# Editing a nanobody against 4a-hydroxytetrahydrobiopterin dehydratase

The target, 4a-hydroxytetrahydrobiopterin dehydratase from Actinomycetes: MADELTPLTDPEIDERLKDLPGWSRAGDEITRTFSIRYHGGVALIVHVADIERLIGHHADIDLRRGSVRFGITTHDVGHKLTEADFDLARRIDGVAAAHGAV

The starting nanobody: EVQLQASGGGLVQPGGSLRLSCAASGIILSSSPLSWYRQAPGKQREVVATISTSGGTFYQDSVEGRFTISRDMAKNTVYLQMNSLKPEDTAVYFCNALGLLGGVEDYWGQGTQVTVSS

The two are predicted to dock like this:
Amino acid sequence: MADELTPLTDPEIDERLKDLPGWSRAGDEITRTFSIRYHGGVALIVHVADIERLIGHHADIDLRRGSVRFGITTHDVGHKLTEADFDLARRIDGVAAAHGAV
Amino acid sequence: EVQLQASGGGLVQPGGSLRLSCAASGIILSSSPLSWYRQAPGKQREVVATISTSGGTFYQDSVEGRFTISRDMAKNTVYLQMNSLKPEDTAVYFCNALGLLGGVEDYWGQGTQVTVSS
């Protein structure tokens, strides 16, 4: 688990993003915004938040009318991208698809 | 090993009711969100209802007011009460703790068939 908190290099980040269409890098954060109706977004957020609590890694979450944005970075290593960020992104994608978020 | 087994499906007339059960083993309901999903032939699997670890419930718009998700912590079981059933509710229904255990694809278990036909 120490390697999951080791900051990734730019080529390593680019490699991981190839498998995550819809996610993009914004500095030291990866982010994705899903289109989903408001109450569907609440359900998605609660589901994701439960997963986050259980795995110990969290995204910034912005709920807006019609969308939910997730932003992921690893605060413990000075807000750098790590394997933990990409693991959470993959989990979010699976849950979001099941909740009908696009 | 986590196992989630849905049961209670059947053939009903429109307007009828069914109660589905999801027996869980290898997972504790107070520490895992649990959702009911359904998949009609040729369609993507979709969430129908979710119960959070705190007991909050959330529903897909098409079933809200007709379906109720609940849980029995002593039996480690989640239920889906389906009322006012319509033909469009015809699907295989699954329960799952999707997203919790990364990289484990087989937690879908076997579903239970619900067929609503006049």
């Amino acid at each position: 688990m120490a390697d999951e908190l080791t900051p990734l290099t730019d080529p390593e980040i680019d490699e991981r993003l190839k498998d995550l269409p819809g996610w993009s890098r914004a500095g030291d954060e990866i982010t994705r915004t899903f289109s989903i109706r408001y109450h569907g977004g609440v359900a998605l957020i609660v589901h994701v938040a439960d997963i986050e609590r259980l795995i110990g890694h969290h995204a910034d979450i912005d709920l807006r009318r019609g969308s939910v944005r997730f932003g992921i970075t690893t605060h413990d290593v000075g807000h750098k991208l790590t394997e933990a960020d990409f693991d959470l992104a993959r989990r979010i994608d699976g849950v979001a698809a099941a909740h009908g978020a696009v | 090993e986590v196992q989630l087994q849905a049961s209670g499906g059947g053939l009903v007339q429109p307007g009828g009711s069914l109660r589905l059960s999801c027996a869980a083993s290898g997972i504790i309901l107070s520490s895992s969100p649990l959702s009911w999903y359904r998949q009609a032939p040729g369609k993507q699997r979709e969430v129908v209802a979710t119960i959070s670890t705190s007991g909050g419930t959330f529903y897909q718009d098409s079933v809200e007011g007709r379906f109720t998700i609940s849980r029995d912590m002593a039996k480690n079981t989640v239920y889906l009460q389906m009322n006012s059933l319509k033909p469009e509710d015809t699907a295989v229904y699954f329960c799952n703790a999707l997203g919790l255990l990364g990289g484990v694809e087989d937690y879908w278990g076997q579903g239970t068939q619900v067929t609503v036909s006049s």

The site is mostly helical. The binder's CDR1 and CDR2 meet target Ala43, Val46, Asp50 and Arg53, while CDR3 reaches target His47, Leu54 and Arg91. The framework rests against target Ala98 and His99 and forms a salt bridge with target Arg37.

Numbering runs sequentially along each chain, not by an antibody scheme. All structures and changes in binding here come from computation, not experiment. Each design edits the best binder so far, called the working design.

## Proline 33 to glycine, leucine 100 to glutamine, glycine 102 to proline

In the starting binder, Pro33 lies against target Asp50. Leu100 contacts target Leu54 and makes a backbone hydrogen bond to target Arg91, which Gly102 only grazes. With all three replaced, predicted affinity falls. No reliable pose emerges, and this design alone cannot apportion the blame.

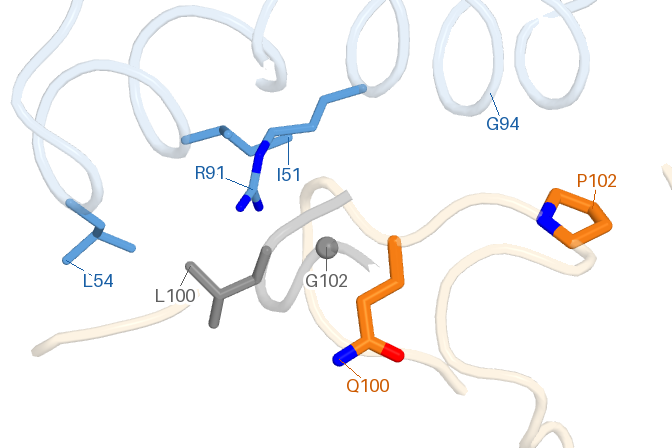
Leucine 100 to glutamine and glycine 102 to proline, overlaid on the earlier pose, with old side chains gray, new ones orange and target Ile51, Leu54, Arg91 and Gly94 blue. These views use one predicted model apiece and draw its polar contacts as dashes; only those that persist from model to model count as bonds in the text.

## Glycine 102 to proline

Here only Gly102, the CDR3 residue brushing target Arg91, is replaced. The edit is predicted to be deleterious, and the binder's placement becomes uncertain. With so little contact to lose, a likely cause is that the loop needs a backbone shape that glycine allows and proline's ring forbids.

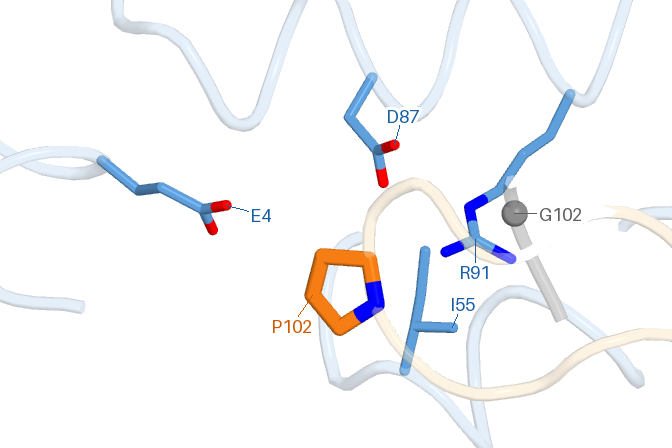
Glycine 102 to proline, overlaid on the earlier pose near target Ile55, Asp87 and Arg91.

## Serine 54 to proline, phenylalanine 58 to isoleucine, glycine 102 to proline

Two CDR2 edits now accompany proline at 102. Binder Ser54 has no steady partner, while Phe58 rests on target Ala43 and Val46. The combination is inferior by the score and yields no dependable pose. Proline at 102 could account for that, so it says little about the other edits.

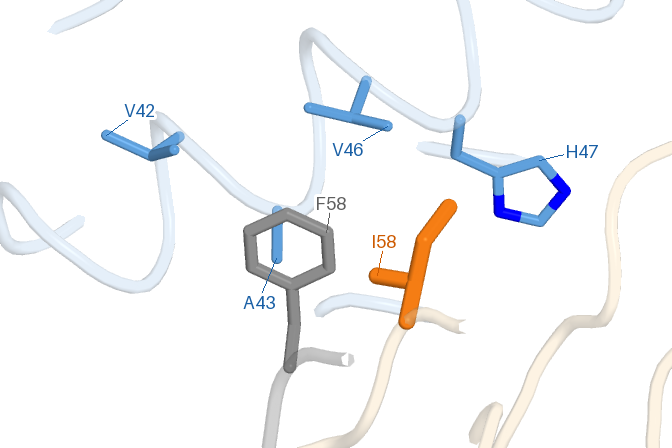
Phenylalanine 58 to isoleucine beside target Val42, Ala43, Val46 and His47.

## Serine 52 to threonine, phenylalanine 58 to isoleucine, leucine 101 to glycine

Binder Ser52 skims target Val46 and Asp50, Phe58 covers target Ala43 and Val46, and Leu101 just reaches target Arg91. Replacing all three gives a predicted gain, and this becomes the working design.

Thr52 now packs against target Asp50, Ile58 keeps phenylalanine's partners, and Gly101 stays marginal. Binder Thr53 loses its packing on target Arg53. Threonine's extra methyl may tighten the fit, though the edits are not separated here.

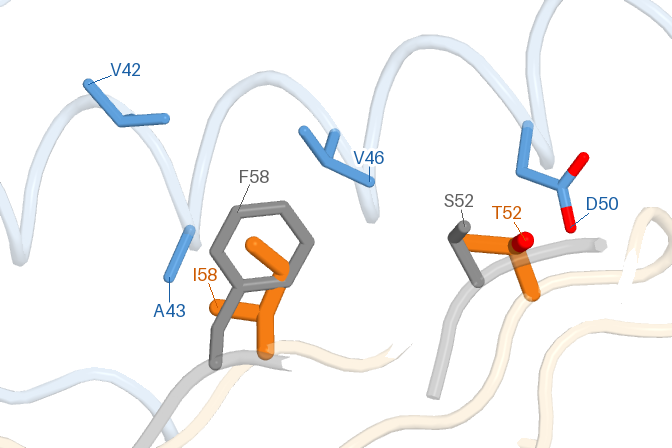
Phenylalanine 58 to isoleucine and serine 52 to threonine, with target Ala43, Val46 and Asp50.

## Proline 33 to glycine

In the working design, Pro33 of CDR1 touches target His47 and Asp50. Glycine there brings a large predicted loss, with no trustworthy pose. Removing the ring probably both leaves a gap and loosens the loop.

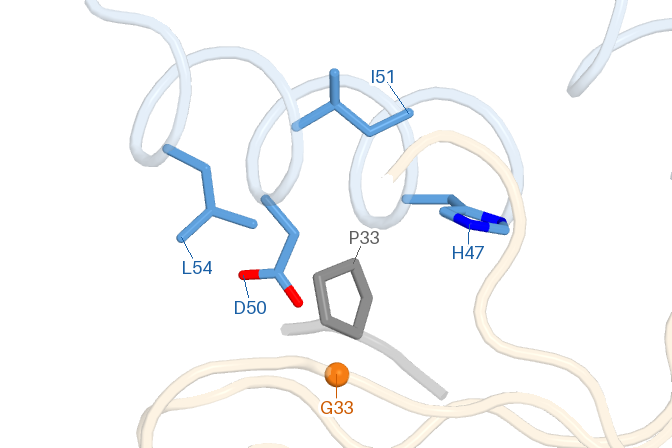
Proline 33 to glycine, facing target His47, Asp50, Ile51 and Leu54.

## Threonine 52 to glutamate

This edit puts an acid where binder Thr52 meets target Asp50. Predicted affinity falls sharply, and the complex cannot be modelled with confidence. A longer, negative side chain would plausibly crowd the aspartate and repel it.

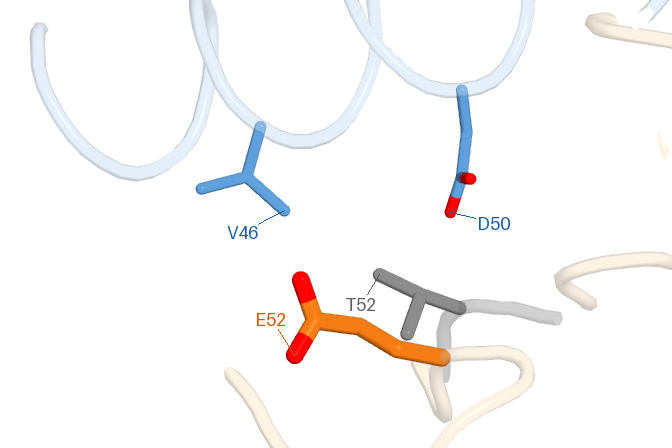
Threonine 52 to glutamate near target Val46 and Asp50.

## Proline 33 to lysine

Lysine replaces the binder ring that sits on target His47 and Asp50. The result is expected to be a much weaker binder, and its position is unresolved. Although lysine could pair with the aspartate in principle, burying a long, charged chain may cost more than it returns.

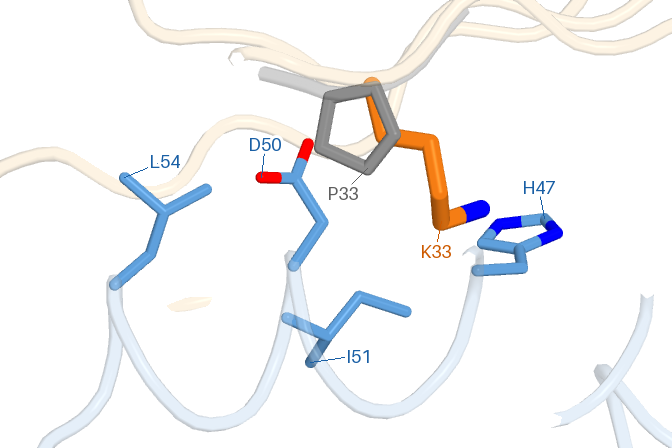
Proline 33 to lysine, overlaid on the earlier pose by target His47, Asp50, Ile51 and Leu54.

## Proline 33 to leucine

The same proline, against target His47 and Asp50, now becomes a larger aliphatic residue. Predicted affinity rises, and the edit is carried forward.

Leu33 keeps both contacts and adds target Ile51. The pose shifts, bringing binder Ile58 onto target His47 and binder Leu98 onto target Ile51 and Leu54, while binder Leu100 loses its backbone hydrogen bond to target Arg91. The wider nonpolar packing apparently outweighs that bond.

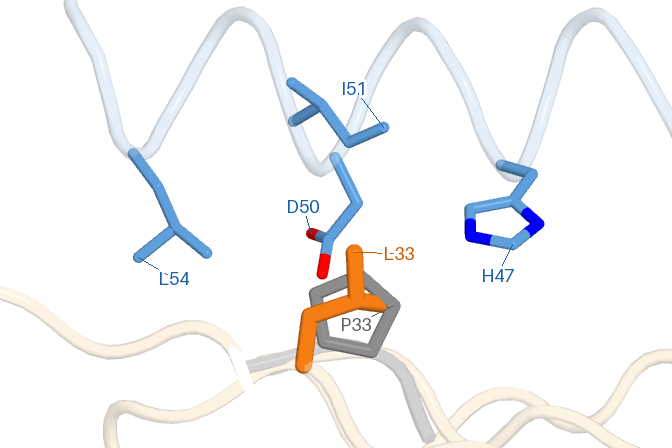
Proline 33 to leucine among target His47, Asp50, Ile51 and Leu54.

## Leucine 33 to phenylalanine, threonine 52 to valine, threonine 53 to asparagine

All three binder residues touch target Asp50. Leu33 also meets target His47 and Ile51, and Thr53 contacts target Leu54 while hydrogen bonding to the aspartate through backbone and side chain. By the score, the new design is far inferior.

It docks differently, with Phe33 on target Ala43, Val46, His47 and His99, Val52 on target Ala98 and His99, and Asn53 hardly engaged. Together, the edits seem to dismantle the fit around the aspartate.

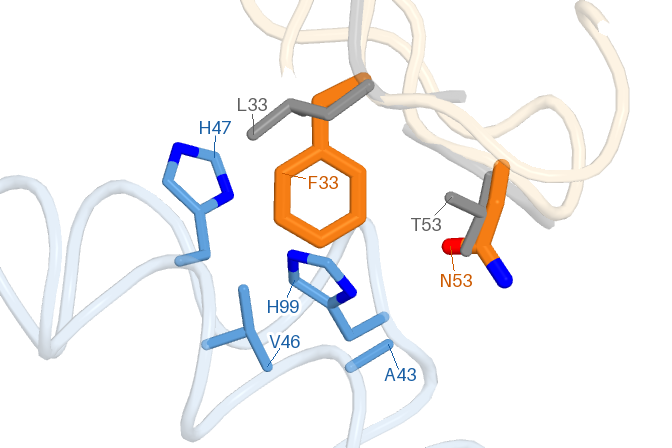
Leucine 33 to phenylalanine and threonine 53 to asparagine near target Ala43, Val46, His47 and His99, with the old binder overlaid on the new pose.

## Valine 104 to glutamine

Val104 in CDR3 makes a backbone hydrogen bond to target Arg91. Glutamine is predicted to be neutral, so valine stays. Gln104 retains the bond, as one might expect of a main-chain interaction, and its added contact with target Ile55 brings no evident benefit.

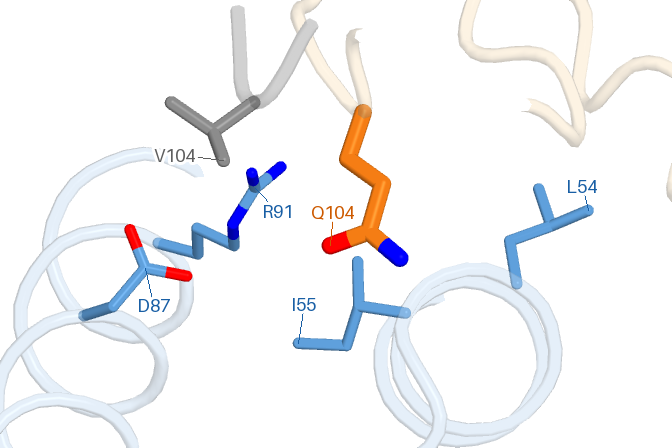
Valine 104 to glutamine beside target Leu54, Ile55, Asp87 and Arg91.

## Leucine 33 to valine, threonine 52 to asparagine

Binder Leu33 spans target His47, Asp50 and Ile51, and Thr52 leans on that same aspartate. Changing both causes a steep predicted loss and leaves no credible pose. Valine may be too short, or asparagine poorly shaped, but their effects cannot be told apart.

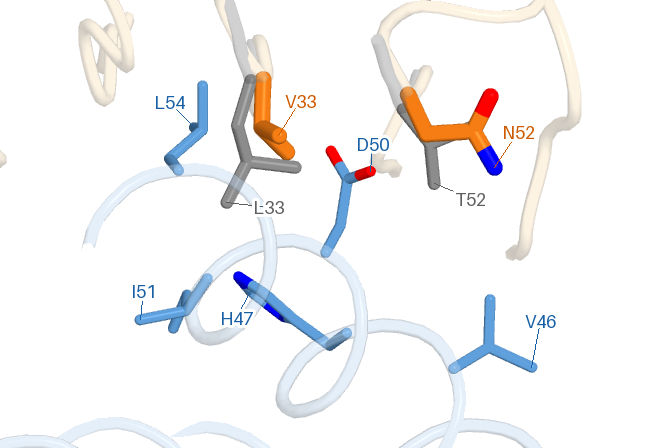
Leucine 33 to valine and threonine 52 to asparagine, overlaid on the earlier pose near target His47, Asp50 and Ile51.

## Serine 31 to leucine, leucine 33 to methionine, leucine 98 to valine

Binder Ser31 grazes target Leu54, Leu33 covers target His47, Asp50 and Ile51, and Leu98 lies on target Ile51 and Leu54. The set is predicted to be strongly deleterious, with no settled placement. Every replacement is hydrophobic, which suggests that this patch needs a matching shape as well.

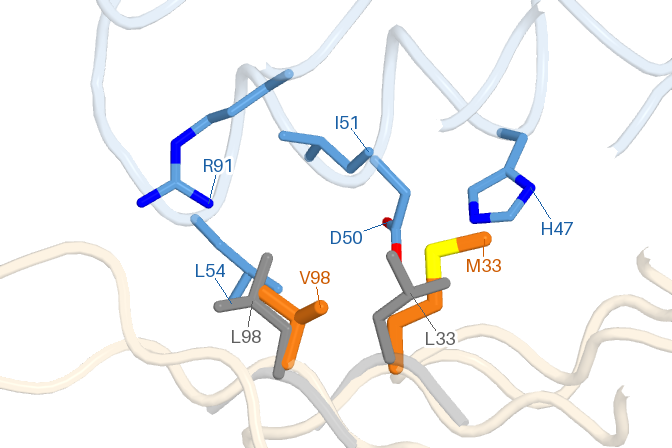
Leucine 33 to methionine and leucine 98 to valine, overlaid on the earlier pose near target His47, Asp50, Ile51 and Leu54.

## Isoleucine 58 to methionine

Binder Ile58 sits against target Val46 and His47. With methionine, predicted affinity drops a long way and the docking becomes unreliable. A flexible, unbranched chain may provide a less firm surface for the helix.

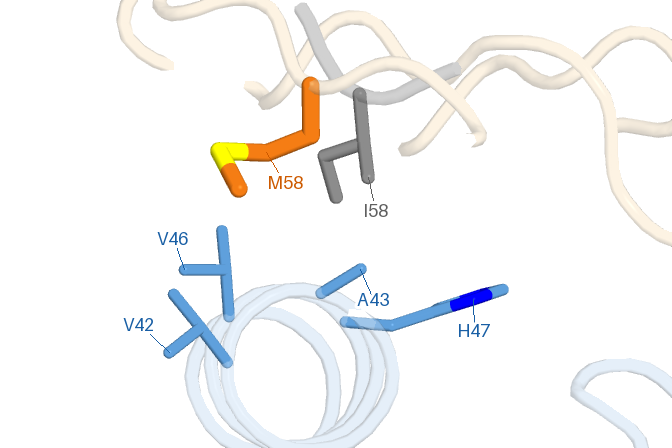
Isoleucine 58 to methionine, with target Val42, Ala43, Val46 and His47.

## Serine 54 to proline

Ser54 in CDR2, which has no lasting target contact, is now changed alone. The edit is predicted to be beneficial and joins the working design. Pro54 packs against target Arg53 and may also stiffen the loop beside binder Thr53. Its earlier pairing with proline at 102 may have masked this benefit.

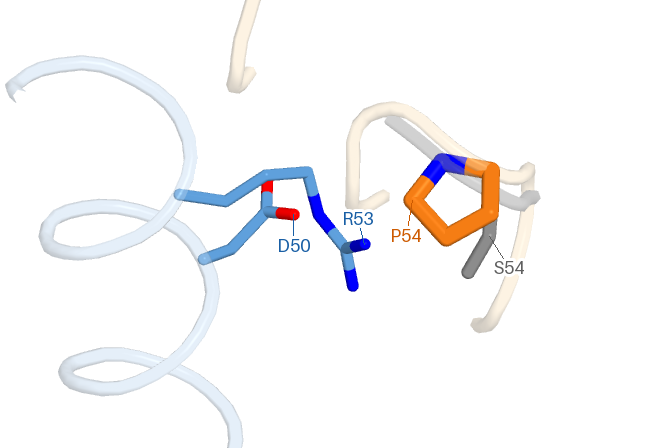
Serine 54 to proline near target Asp50 and Arg53.

## Threonine 52 to serine

Binder Thr52, resting on target Asp50, returns to its starting identity. A far weaker binder is expected, and no clear pose is found. Serine keeps the hydroxyl, so threonine's methyl appears important in this design, whether for packing or for holding the side chain in place.

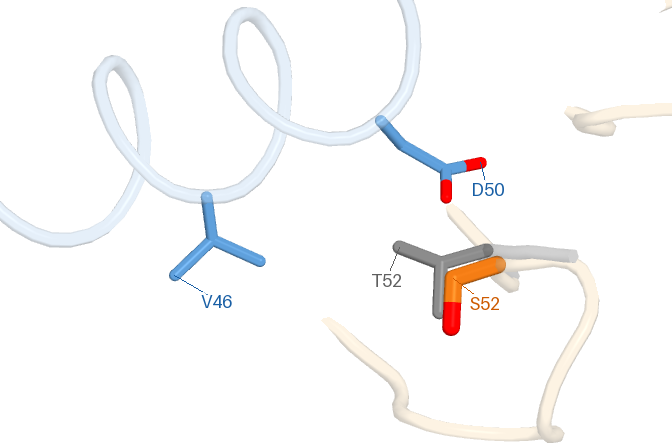
Threonine 52 to serine, overlaid on the earlier pose by target Val46 and Asp50.

## Isoleucine 58 to histidine

Binder Ile58 now contacts target Ala43, Val46 and His47. Histidine is inferior by the score. Of those partners it keeps only the valine, probably because a flat, polar ring suits this largely nonpolar patch less well.

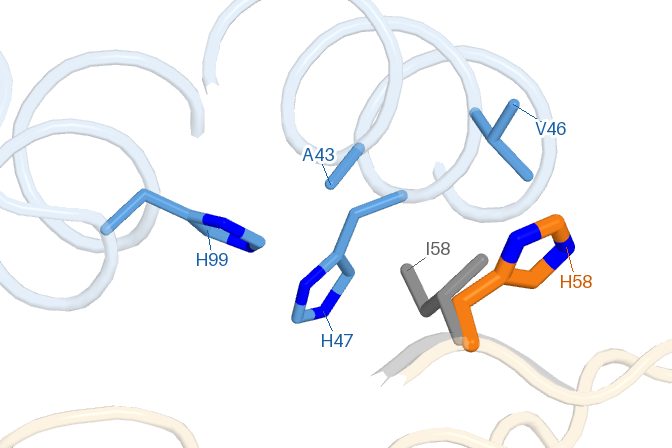
Isoleucine 58 to histidine among target Ala43, Val46, His47 and His99.

## Leucine 33 to isoleucine, leucine 100 to glutamine

Binder Leu33 touches target His47, Asp50 and Ile51, whereas Leu100 by now only brushes target Leu54. The pair produces a predicted gain, and both edits are kept.

Ile33 contacts target Asp50, Ile51 and Leu54, and binder Thr50 takes up packing on target His47. Gln100 remains peripheral. The contacts point toward position 33, but neither edit is tested alone.

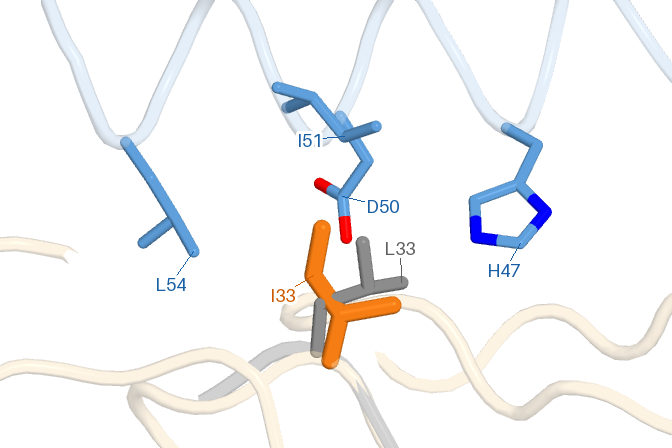
Leucine 33 to isoleucine, facing target His47, Asp50, Ile51 and Leu54.

## Threonine 50 to serine

Thr50 in CDR2 presses on target His47. Trimming it to serine gives a large predicted loss, so threonine stays. Ser50 scarcely reaches the histidine, suggesting that the methyl supports this contact.

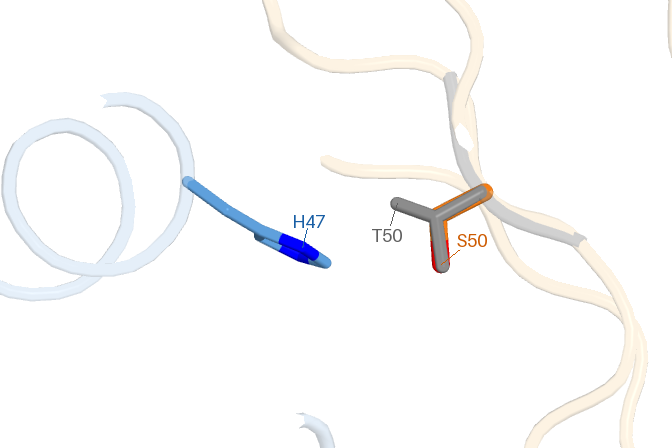
Threonine 50 to serine beside target His47, with the old binder overlaid on the new pose.

## The final design and what this target wants

The best design overall: EVQLQASGGGLVQPGGSLRLSCAASGIILSSSILSWYRQAPGKQREVVATITTPGGTIYQDSVEGRFTISRDMAKNTVYLQMNSLKPEDTAVYFCNALGQGGGVEDYWGQGTQVTVSS

It differs from the start by Ile33, Thr52, Pro54, Ile58, Gln100 and Gly101. It is far superior by the score, and its interface is modelled with confidence.

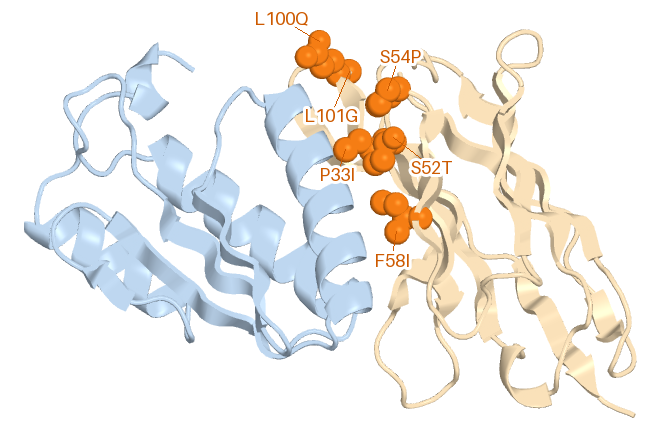
The final complex, with the target pale blue, the binder pale orange and side chains that differ from the start as orange spheres.

The predictions favor close, branched aliphatic packing along the target helix from Val46 to Leu54. Binder position 33 does best with isoleucine or leucine, which joins Leu98 over target Ile51. At binder position 58, isoleucine is preferred to methionine or histidine against target Val46 and His47.

In CDR2, they favor threonine at 50 and 52, against target His47 and Asp50 respectively, and proline at 54 against target Arg53. Binder Thr53 supplies the hydrogen bonds to target Asp50, and the backbone at 104 bonds to target Arg91 with either valine or glutamine.

The framework contacts persist, though no edit tests them. Binder Tyr37 and Val47 rest on target Ala98, with Val47 adding a backbone hydrogen bond there and touching target His99, and binder Asp61 pairs with target Arg37.

The predictions argue against glycine or lysine at binder position 33, glutamate at 52 and proline at 102. They also warn against serine at 50 or 52, where losing a single methyl carries a large predicted cost.